A lone tryptophan, set in a strand just ahead of an acidic loop, marks the binding site on the target, a DUF4437 domain-containing protein from Eubacteriales. The binder was an antibody Fv, and its heavy and light chains are each numbered sequentially here, not by an antibody numbering scheme.

Target sequence, possibly one domain of the protein: MYEHKLVVDPETGMTIKQIRYPKGCMIPLHTHHCAHSIYVLKGTLVTSHGTFGPGEFVWHDEGVEMTHGASDEEDVDILFITNKALDMNYL

Starting design: VH: EVQLVESGGGLVQPGGSLRLSCAASGFTVRNNEVHWVRQAPGKGLEWVAYIYEKYDFIYYADSVKGRFTISADTSKNTAYLQMNSLRAEDTAVYYCARGSDRPSFITGSKLYMDYWGQGTLVTVSS VL: DIQMTQSPSSLSASVGDRVTITCRASQSVSYSLAWYQQKPGKAPKLLIYSASTLESGVPSRFSGSRSGTDFTLTISSLQPEDFATYYCQQYSYFPLTFGQGTKVEIK

Predicted starting complex, target first:
């Protein structure tokens, strides 16, 4: 998994990242204490709640339990945007 | 054309077992979410279980965990619901339904059901 | 678990009436809300997904809206084929949950 932070607002913690999941990479079941959005740039984002292709926009309220990553067939590139400081809470 | 056909319902005594089948056509069970939803006579809809075979996502309603097992046979393009330790409150019409693959521009979930079978009746009675 | 509370449980209406059915989620489900129509002896039929997006082939007299955790299904001019039971369903959280249903009957 590769990350490139584009914006981090020091006052709010709002974060914008570009993320690449290599094919077969799956993040275990987790939650965030922030609402966040995902815009799929390339490939297929695989989640417990559906699969999302390029140009699709994904919104999650804080606390939604989810697993996500890339299919076995190709890498996925996403833009990841939070409303406040990002955390990871594995379950 | 997309179709789902349930079978395997019937009359069974409490504590018994049944296996329901959901034969799909017009899409592959491997590459789509498949749900089981039940409806007791005169009652509302209750989600039971979900499988996405390709990625091994499997989830159950609390009321059936440990008793029901959802599975798929991709060579037959069929999903199954194995129901064990059946109780009177499991009496219902059981529907299988396909999850959506429509593009999302606002929501992070696609777990609504765009095509439904016609259902199979399971009656659990002495 | 997310409770979905529909209101009213039933209503009587005449052809041509404007009908409004509400569904309240016990916590935020964002826009992950679908509406289904079910006629007696038939499987449910998807009407609306993402709170307000009309499924292909569904007449434009159906519409959906969201205000926070409150969701509304509206039929602008009721037709004879619209007498049915309507269900909302949230799909943000497992377990997936339905409202208890709203039966729309001929007045």
């Amino acid at each position: 998994m590769y990350e490139h932070k584009l914006v981090v607002d020091p006052e709010t913690g709002m974060t914008i990242k570009q993320i690449r999941y290599p094919k077969g990479c799956m993040i275990p079941l987790h939650t965030h204490h922030c609402a966040h959005s995902i815009y799929v740039l390339k490939g297929t984002l695989v989640t417990s709640h559906g699969t999302f292709g390029p140009g699709e926009f994904v919104w999650h309220d804080e606390g939604v339990e989810m697993t996500h990553g890339a299919s076995d067939e190709e890498d996925v590139d996403i833009l990841f945007i939070t409303n406040k400081a990002l955390d990871m809470n594995y379950l | 054309e997309v179709q789902l056909v349930e079978s395997g319902g019937g009359l069974v005594q409490p504590g018994g077992s049944l296996r329901l089948s959901c034969a799909a056509s017009g899409f592959t069970v491997r590459n789509n979410e498949v749900h089981w939803v039940r409806q007791a006579p005169g009652k509302g809809l209750e989600w039971v279980a979900y499988i996405y075979e390709k990625y091994d996502f499997i989830y159950y309603a609390d009321s059936v965990k440990g008793r029901f097992t959802i599975s798929a046979d991709t060579s037959k393009n069929t999903a199954y619901l194995q129901m064990n330790s059946l109780r009177a409150e499991d009496t219902a019409v059981y529907y299988c339904a396909r999850g959506s693959d429509r593009p999302s521009f606002i929501t992070g979930s696609k777990l609504y059901m765009d095509y439904w079978g016609q259902g199979t009746l399971v009656t659990v009675s002495s | 678990d997310i409770q979905m509370t529909q209101s009213p449980s039933s209503l009587s209406a005449s052809v041509g009436d404007r009908v409004t059915i509400t569904c309240r989620a016990s916590q935020s489900v964002s826009y992950s809300l679908a509406w289904y129509q079910q006629k007696p002896g038939k499987a449910p039929k998807l009407l609306i997904y993402s709170a307000s997006t009309l499924e292909s082939g569904v007449p434009s007299r159906f519409s959906g809206s969201r205000s926070g955790t409150d969701f509304t299904l509206t039929i602008s001019s009721l037709q004879p084929e619209d007498f049915a039971t309507y269900y909302c369903q949230q799909y943000s959280y497992f377990p997936l949950t339905f409202g208890q249903g709203t039966k729309v009957e001929i007045k």

All structures were computed, and whether a substitution helped or hurt binding was likewise a prediction that no experiment checked.

In the starting model, heavy CDR-H2 laid aromatic side chains against target residues from Val46 to Thr51. CDR-H3 reached from target His49 to the strand carrying Glu56, Phe57 and Trp59, while the light chain met target His49, Asp61 and Val64. Each mutant was made from the running best, initially this design, and compared with it.

## Mutant 1: heavy 105 and 108

Changing heavy phenylalanine 105 to tryptophan and heavy glycine 108 to lysine was predicted to be strongly deleterious. In CDR-H3, Phe105 had only grazed target Gly55 and Phe57, whereas Gly108 had shared a backbone hydrogen bond with target Trp59. The mutant could not be placed reliably on the target. Enlarging these residues may have disturbed the loop, but neither substitution could be singled out.

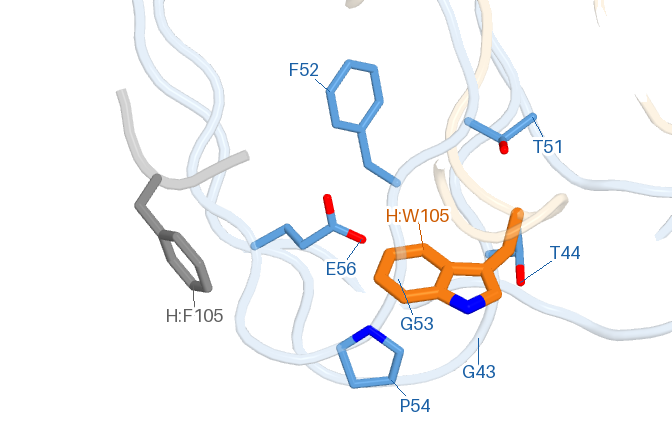
Heavy phenylalanine 105 to tryptophan, overlaid on the earlier pose, with the old side chain in gray, the new one in orange and target residues, including Phe52, Pro54 and Glu56, in blue. These views use one predicted model apiece and draw its polar contacts as dashes; the text follows the consensus of the predictions, so the two can differ.

## Mutant 2: heavy 33 and 110

Heavy glutamate 33 to proline, together with heavy lysine 110 to arginine, was predicted to be deleterious. In CDR-H1, Pro33 lost the glutamate's faint contact with target Gly50. In CDR-H3, Arg110 kept the lysine's interactions, including a salt bridge to target Glu56. Although contacts formed elsewhere, heavy Pro103 left target Glu56, and heavy Ser104 lost its packing on target Phe52 and its backbone pairing with target Phe57. Either substitution may have shifted CDR-H3.

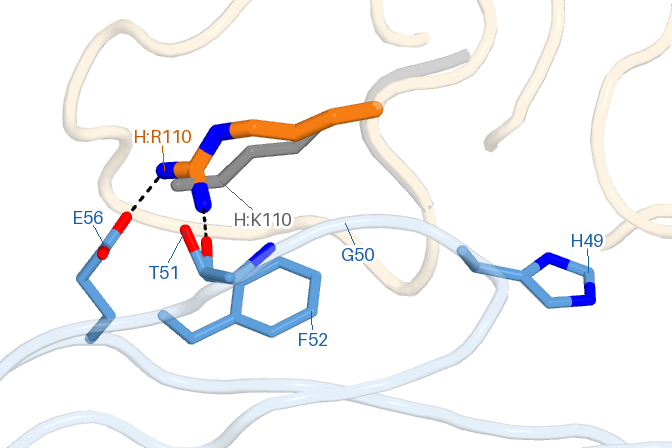
Heavy lysine 110 to arginine, beside target His49, Thr51, Phe52 and Glu56.

## Mutant 3: heavy 103 and 107

For heavy proline 103 to threonine with heavy threonine 107 to methionine, the predicted effect was strongly deleterious. Pro103 had rested against target Glu56, and Thr107 had lain loosely along target Phe52 and Phe57 to Trp59. No dependable complex emerged. Losing proline's rigidity or crowding the strand with a longer side chain could each have unsettled CDR-H3.

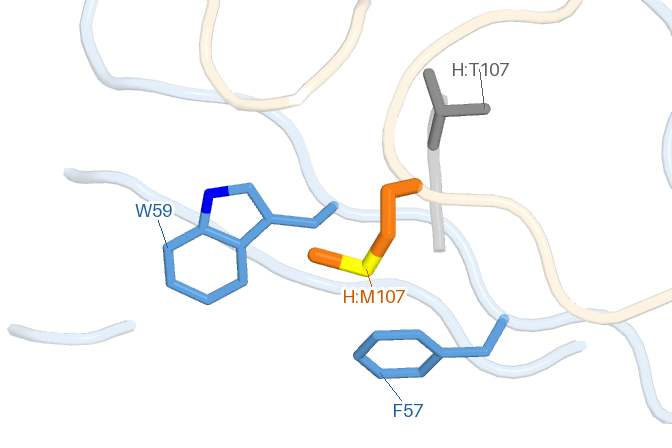
Heavy threonine 107 to methionine, near target Phe57 and Trp59.

## Mutant 4: heavy 104 and light 28

This mutant combined heavy serine 104 to phenylalanine with light serine 28 to glycine and was predicted to be strongly deleterious. Heavy Ser104 had packed against target Phe52 and hydrogen-bonded to target Glu56 and Phe57, while light Ser28, in CDR-L1, had bonded to target Asp61. Both hydroxyls were removed, and the binding mode became uncertain. A phenyl ring may also have been too large for the serine's niche.

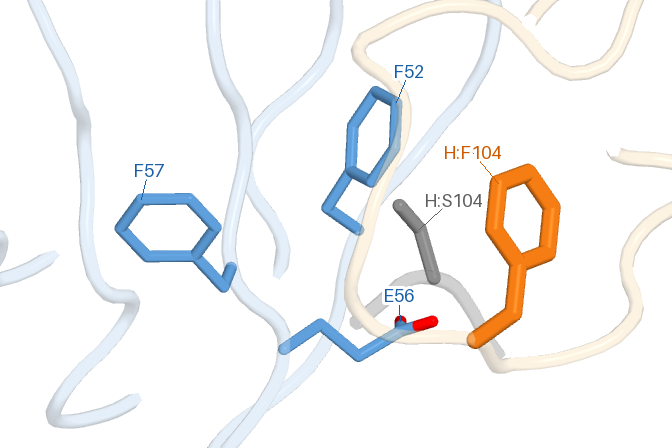
Heavy serine 104 to phenylalanine, with target Phe52, Glu56 and Phe57.

## Mutant 5: heavy 50

On its own, heavy tyrosine 50 to phenylalanine was predicted to be neutral. Removing this CDR-H2 hydroxyl eliminated a hydrogen bond to the backbone of target Ser48 and left only a slight contact. The bond apparently contributed little, as can happen when water serves equally well as a partner. The substitution was not kept.

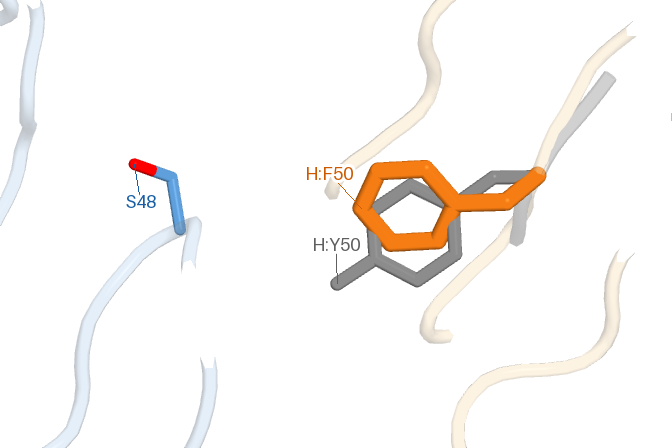
Heavy tyrosine 50 to phenylalanine, next to target Ser48.

## Mutant 6: heavy 104 and light 92

Heavy serine 104 to arginine and light serine 92 to alanine were jointly predicted to be strongly deleterious. The model gave no trustworthy placement. Light Ser92, in CDR-L3, had bonded to target His49 through its backbone, which alanine could in principle still do. Suspicion therefore fell on heavy 104, where a large residue had again replaced a closely engaged serine, though neither mutant isolated that position.

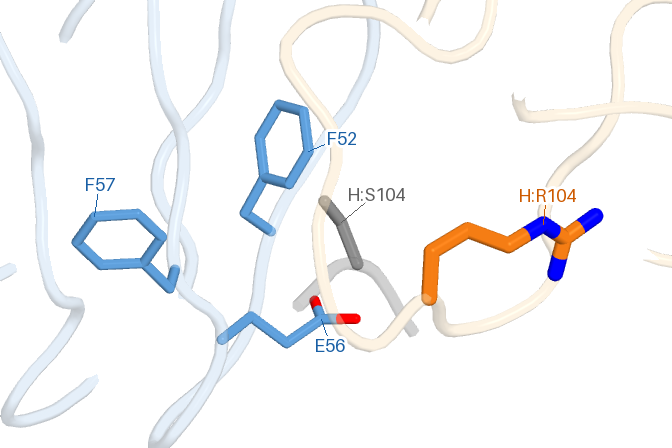
Heavy serine 104 to arginine, with target Phe52, Glu56 and Phe57.

## Mutant 7: heavy 105 and light 94

Pairing heavy phenylalanine 105 to isoleucine with light phenylalanine 94 to threonine was predicted to be deleterious. Heavy 105 stayed at the margin of the interface. Light Phe94, however, had packed against target His49, whereas threonine merely brushed target Glu65, and light Ser92 also lost its bond to His49. Reduced cover for that histidine was a plausible cause.

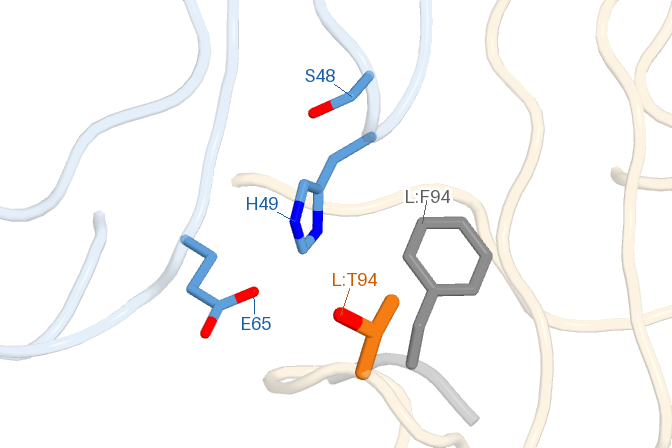
Light phenylalanine 94 to threonine, near target Ser48, His49 and Glu65.

## Mutant 8: heavy 110

The single substitution of heavy lysine 110 to valine was predicted to be strongly deleterious. Lysine had paired its backbone with target His49, bonded to the backbone of target Thr51, packed against target Phe52 and formed the salt bridge with target Glu56. With valine, no reliable arrangement was found. A short, branched, uncharged residue probably could supply neither the reach nor the positive tip that this site favored.

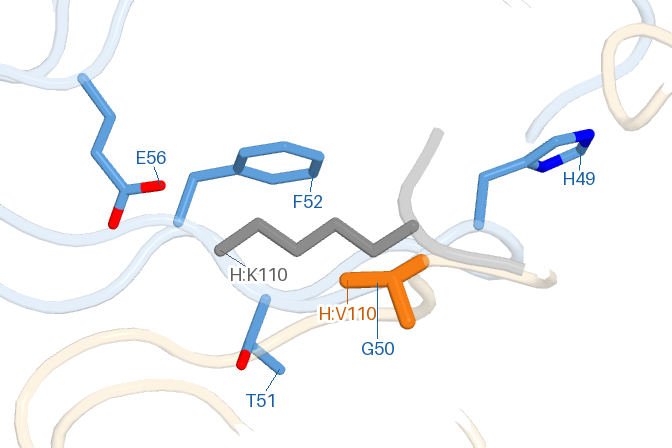
Heavy lysine 110 to valine, overlaid on the earlier pose, with target His49, Thr51, Phe52 and Glu56.

## Mutant 9: heavy 107 and light 30

With heavy threonine 107 to aspartate and light serine 30 to threonine, the prediction was neutral. Heavy Asp107 skimmed the same target residues as the similarly sized threonine had. Light Thr30 packed against target Trp59, which serine had scarcely reached, but the pair brought no net advantage. The starting design remained the running best.

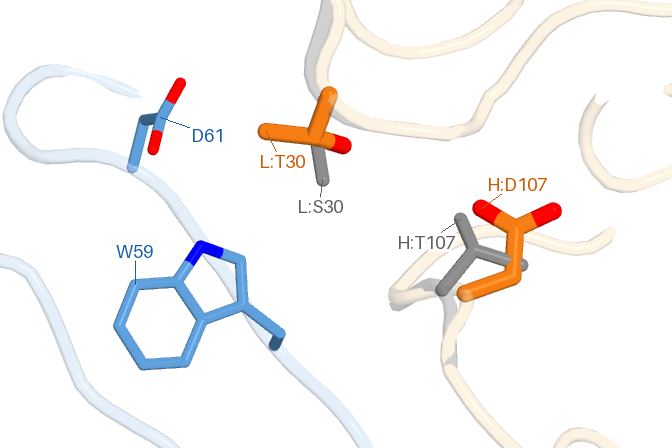
Heavy threonine 107 to aspartate and light serine 30 to threonine, with target Trp59 and Asp61.

## Mutant 10: light 29 and 92

Light valine 29 to tyrosine, together with light serine 92 to asparagine, was predicted to be beneficial. Tyr29, like valine, made only glancing contact with target Asp61. Asn92 exchanged the backbone bond to target His49 for a hydrogen bond to Asp61, whose carboxylate suits an amide donor. Light Ser30 replaced light Ser28 as another partner of that aspartate, and among other shifts heavy Phe57 gained packing on target Met26. Better engagement of the acidic loop may explain the gain, though the substitutions were not separated. Both entered the running best.

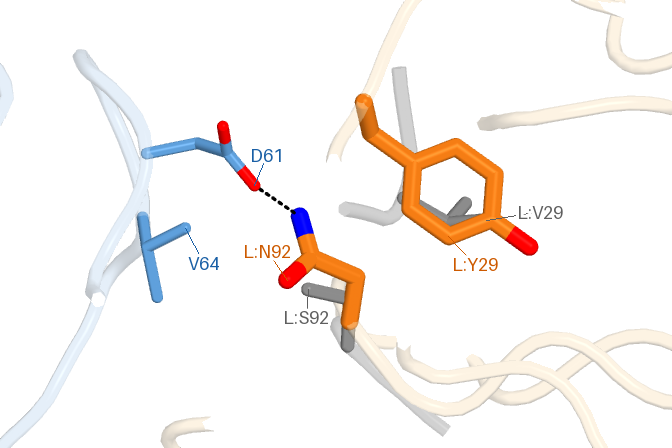
Light serine 92 to asparagine and light valine 29 to tyrosine, with target Asp61 and Val64.

## Mutant 11: heavy 106

Changing heavy isoleucine 106 to arginine was predicted to be neutral. Both side chains made only marginal contact with target Phe57 and Trp59, which probably explained the tolerance of such different chemistry. Elsewhere, light Asn92 gained a backbone bond to target His49, while heavy Phe57 lost target Met26. Isoleucine was retained.

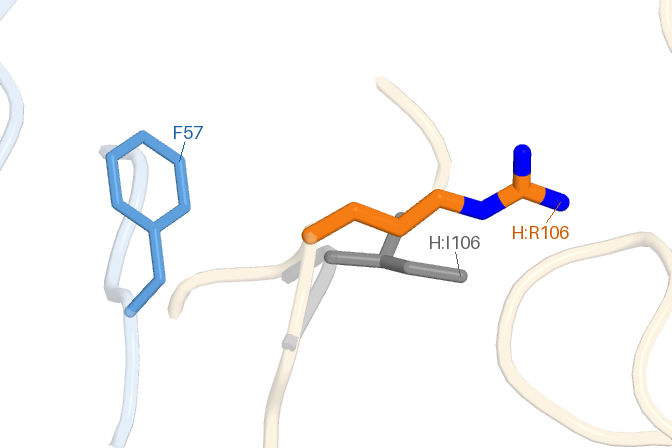
Heavy isoleucine 106 to arginine, beside target Phe57.

## Mutant 12: heavy 33

Heavy glutamate 33 to phenylalanine was predicted to be beneficial. Glutamate had hardly engaged target Gly50 and Thr51, but the ring packed against target Ser48 and Gly50, while heavy Tyr59 gave up its packing on Ser48. Small residues leave backbone exposed, and a flat ring probably covered this surface better than a carboxylate, which is costly to remove from water. Phe33 joined the running best.

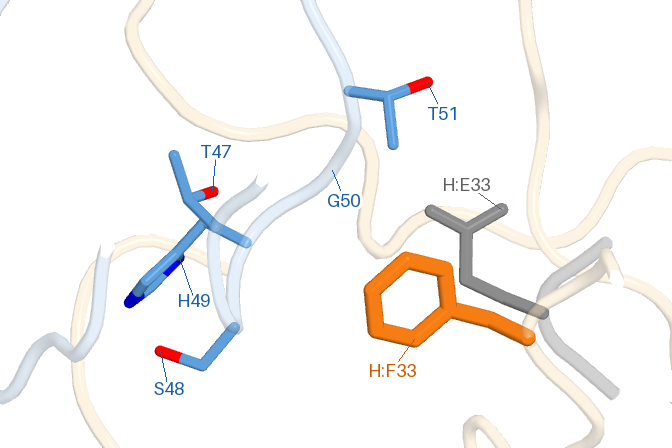
Heavy glutamate 33 to phenylalanine, with the target segment from Thr47 to Thr51.

## Mutant 13: heavy 59

For heavy tyrosine 59 to phenylalanine, the predicted effect was neutral. In the running best, this CDR-H2 tyrosine lay against target Leu29 and hydrogen-bonded to target Glu65. Phenylalanine kept the leucine contact, lost the bond and added packing on target Ser48. The exchange appeared to be even, and tyrosine stayed.

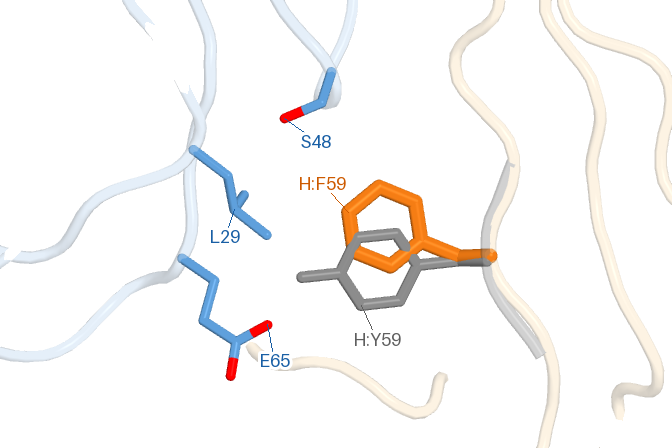
Heavy tyrosine 59 to phenylalanine, among target Leu29, Ser48 and Glu65.

## Mutant 14: heavy 107 and 108

Combining heavy threonine 107 to serine with heavy glycine 108 to phenylalanine was predicted to be beneficial. Where threonine had sat loosely, Ser107 packed against target Phe52 and Val58, hydrogen-bonded to target Glu56 and paired its backbone with target Phe57 and Trp59. Phe108 gave up glycine's backbone bonds to target Trp59 and His60 and instead packed against the tryptophan, whose broad ring suits an aromatic partner.

The neighboring contacts changed too. Heavy Phe105 took over backbone pairing with target Phe57 from heavy Ser104, heavy Ile106 packed against that same residue, and heavy Pro103 and Ser104 lost packing. CDR-H3 seemed to have resettled along the strand, an effect attributable only to the pair. Both substitutions were carried forward.

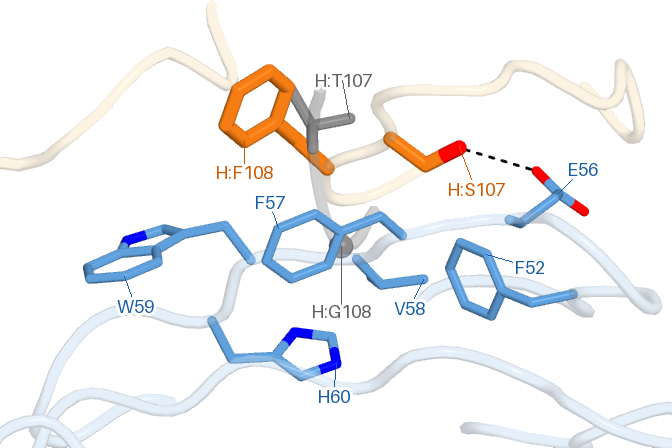
Heavy threonine 107 to serine and heavy glycine 108 to phenylalanine, with target Phe52 and Glu56 through His60.

## Mutant 15: heavy 57 and light 94

Heavy phenylalanine 57 to isoleucine and light phenylalanine 94 to isoleucine were together predicted to be deleterious. The heavy-chain ring had spanned target Met26, Val46, Thr47, Ser48 and Thr67, of which isoleucine kept only Ser48. Light Ile94 still packed against target His49, although light Asn92 and Tyr93 lost contacts with the acidic loop, and heavy Tyr59 left target Leu29. The smaller footprint at heavy 57 was a likely contributor, and the running best stood.

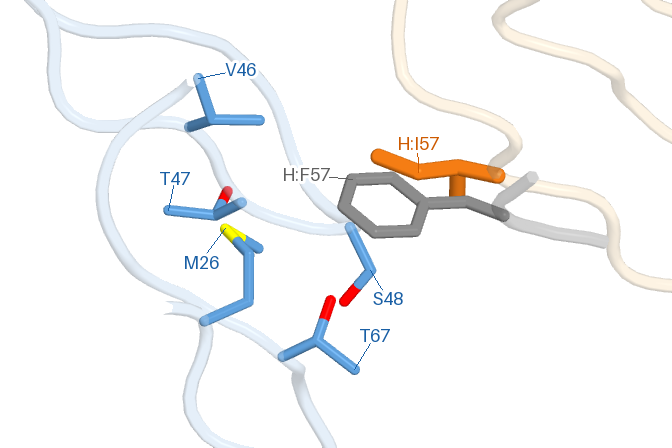
Heavy phenylalanine 57 to isoleucine, with target Met26, Val46, Thr47, Ser48 and Thr67.

## Mutant 16: heavy 107 and light 93

The mutant bearing heavy serine 107 to phenylalanine and light tyrosine 93 to methionine was predicted to be strongly deleterious. Heavy Phe107 preserved the backbone pairing but lost the hydrogen bond to target Glu56 and the packing on target Val58. Light Met93 still met target Val64 but lacked tyrosine's contact with target Gly63 and its bond to the backbone of target Glu62. Each substitution removed a hydroxyl, and both may have mattered. Neither was kept.

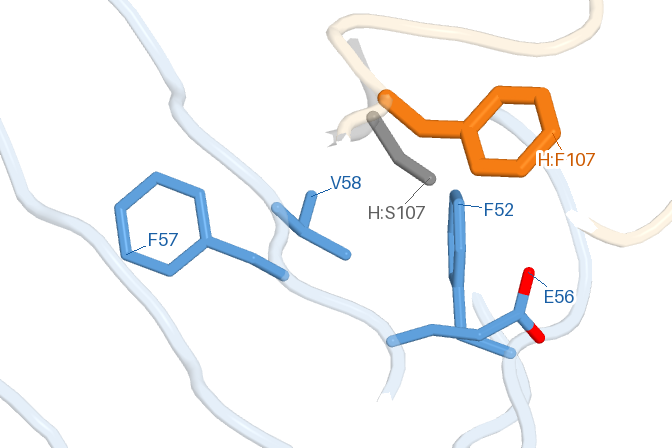
Heavy serine 107 to phenylalanine, with target Phe52, Glu56, Phe57 and Val58.

## Mutant 17: heavy 108 and light 29

For heavy phenylalanine 108 to methionine with light tyrosine 29 to arginine, the prediction was strongly deleterious. The direct contacts did not explain this, since heavy Met108 still lay against target Trp59 and light Arg29 gained packing on target Asp61. However, heavy Phe105 and Ile106 lost their hold on target Phe57, and heavy Ser107 lost its packing on target Phe52, suggesting a looser CDR-H3. The running best was unchanged.

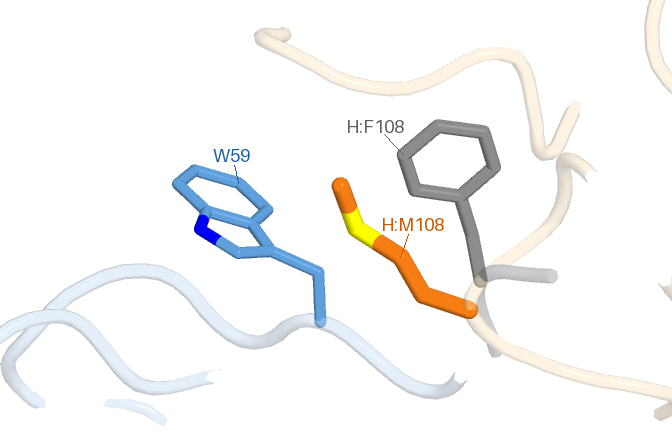
Heavy phenylalanine 108 to methionine, beside target Trp59.

## The resulting design

Mutant 14 was the best overall and was predicted to bind far better than the starting design. It carried heavy Phe33, Ser107 and Phe108 along with light Tyr29 and Asn92, and its interface was modelled with confidence.

Final design: VH: EVQLVESGGGLVQPGGSLRLSCAASGFTVRNNFVHWVRQAPGKGLEWVAYIYEKYDFIYYADSVKGRFTISADTSKNTAYLQMNSLRAEDTAVYYCARGSDRPSFISFSKLYMDYWGQGTLVTVSS VL: DIQMTQSPSSLSASVGDRVTITCRASQSYSYSLAWYQQKPGKAPKLLIYSASTLESGVPSRFSGSRSGTDFTLTISSLQPEDFATYYCQQYNYFPLTFGQGTKVEIK

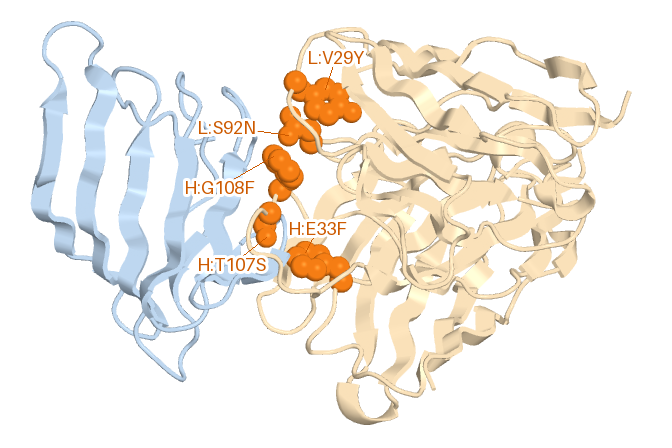
The whole final complex, with the target in pale blue, the binder in pale orange and the side chains that differ from the start as orange spheres.

Against this target, the predictions favored a CDR-H3 that paired its backbone with the strand from target Phe57 to Trp59. The preferred loop combined a small hydroxyl-bearing residue at heavy 107 with an aromatic ring at heavy 108, and kept lysine at heavy 110 to reach target Glu56. Phenylalanines at heavy 33 and 57 covered the surface around target Ser48. In the light chain, the favored arrangement placed hydrogen-bond donors at 30, 92 and 93 toward target Asp61 and Glu62, and a hydrophobic side chain at 94 against target His49.

The predictions were indifferent to the hydroxyls at heavy 50 and 59, but argued clearly against a short, uncharged residue at heavy 110. With less certainty, because the substitutions came in pairs, they also disfavored bulk at heavy 104 and 107 and the loss of aromatic rings at heavy 57 and 108 or light 93 and 94.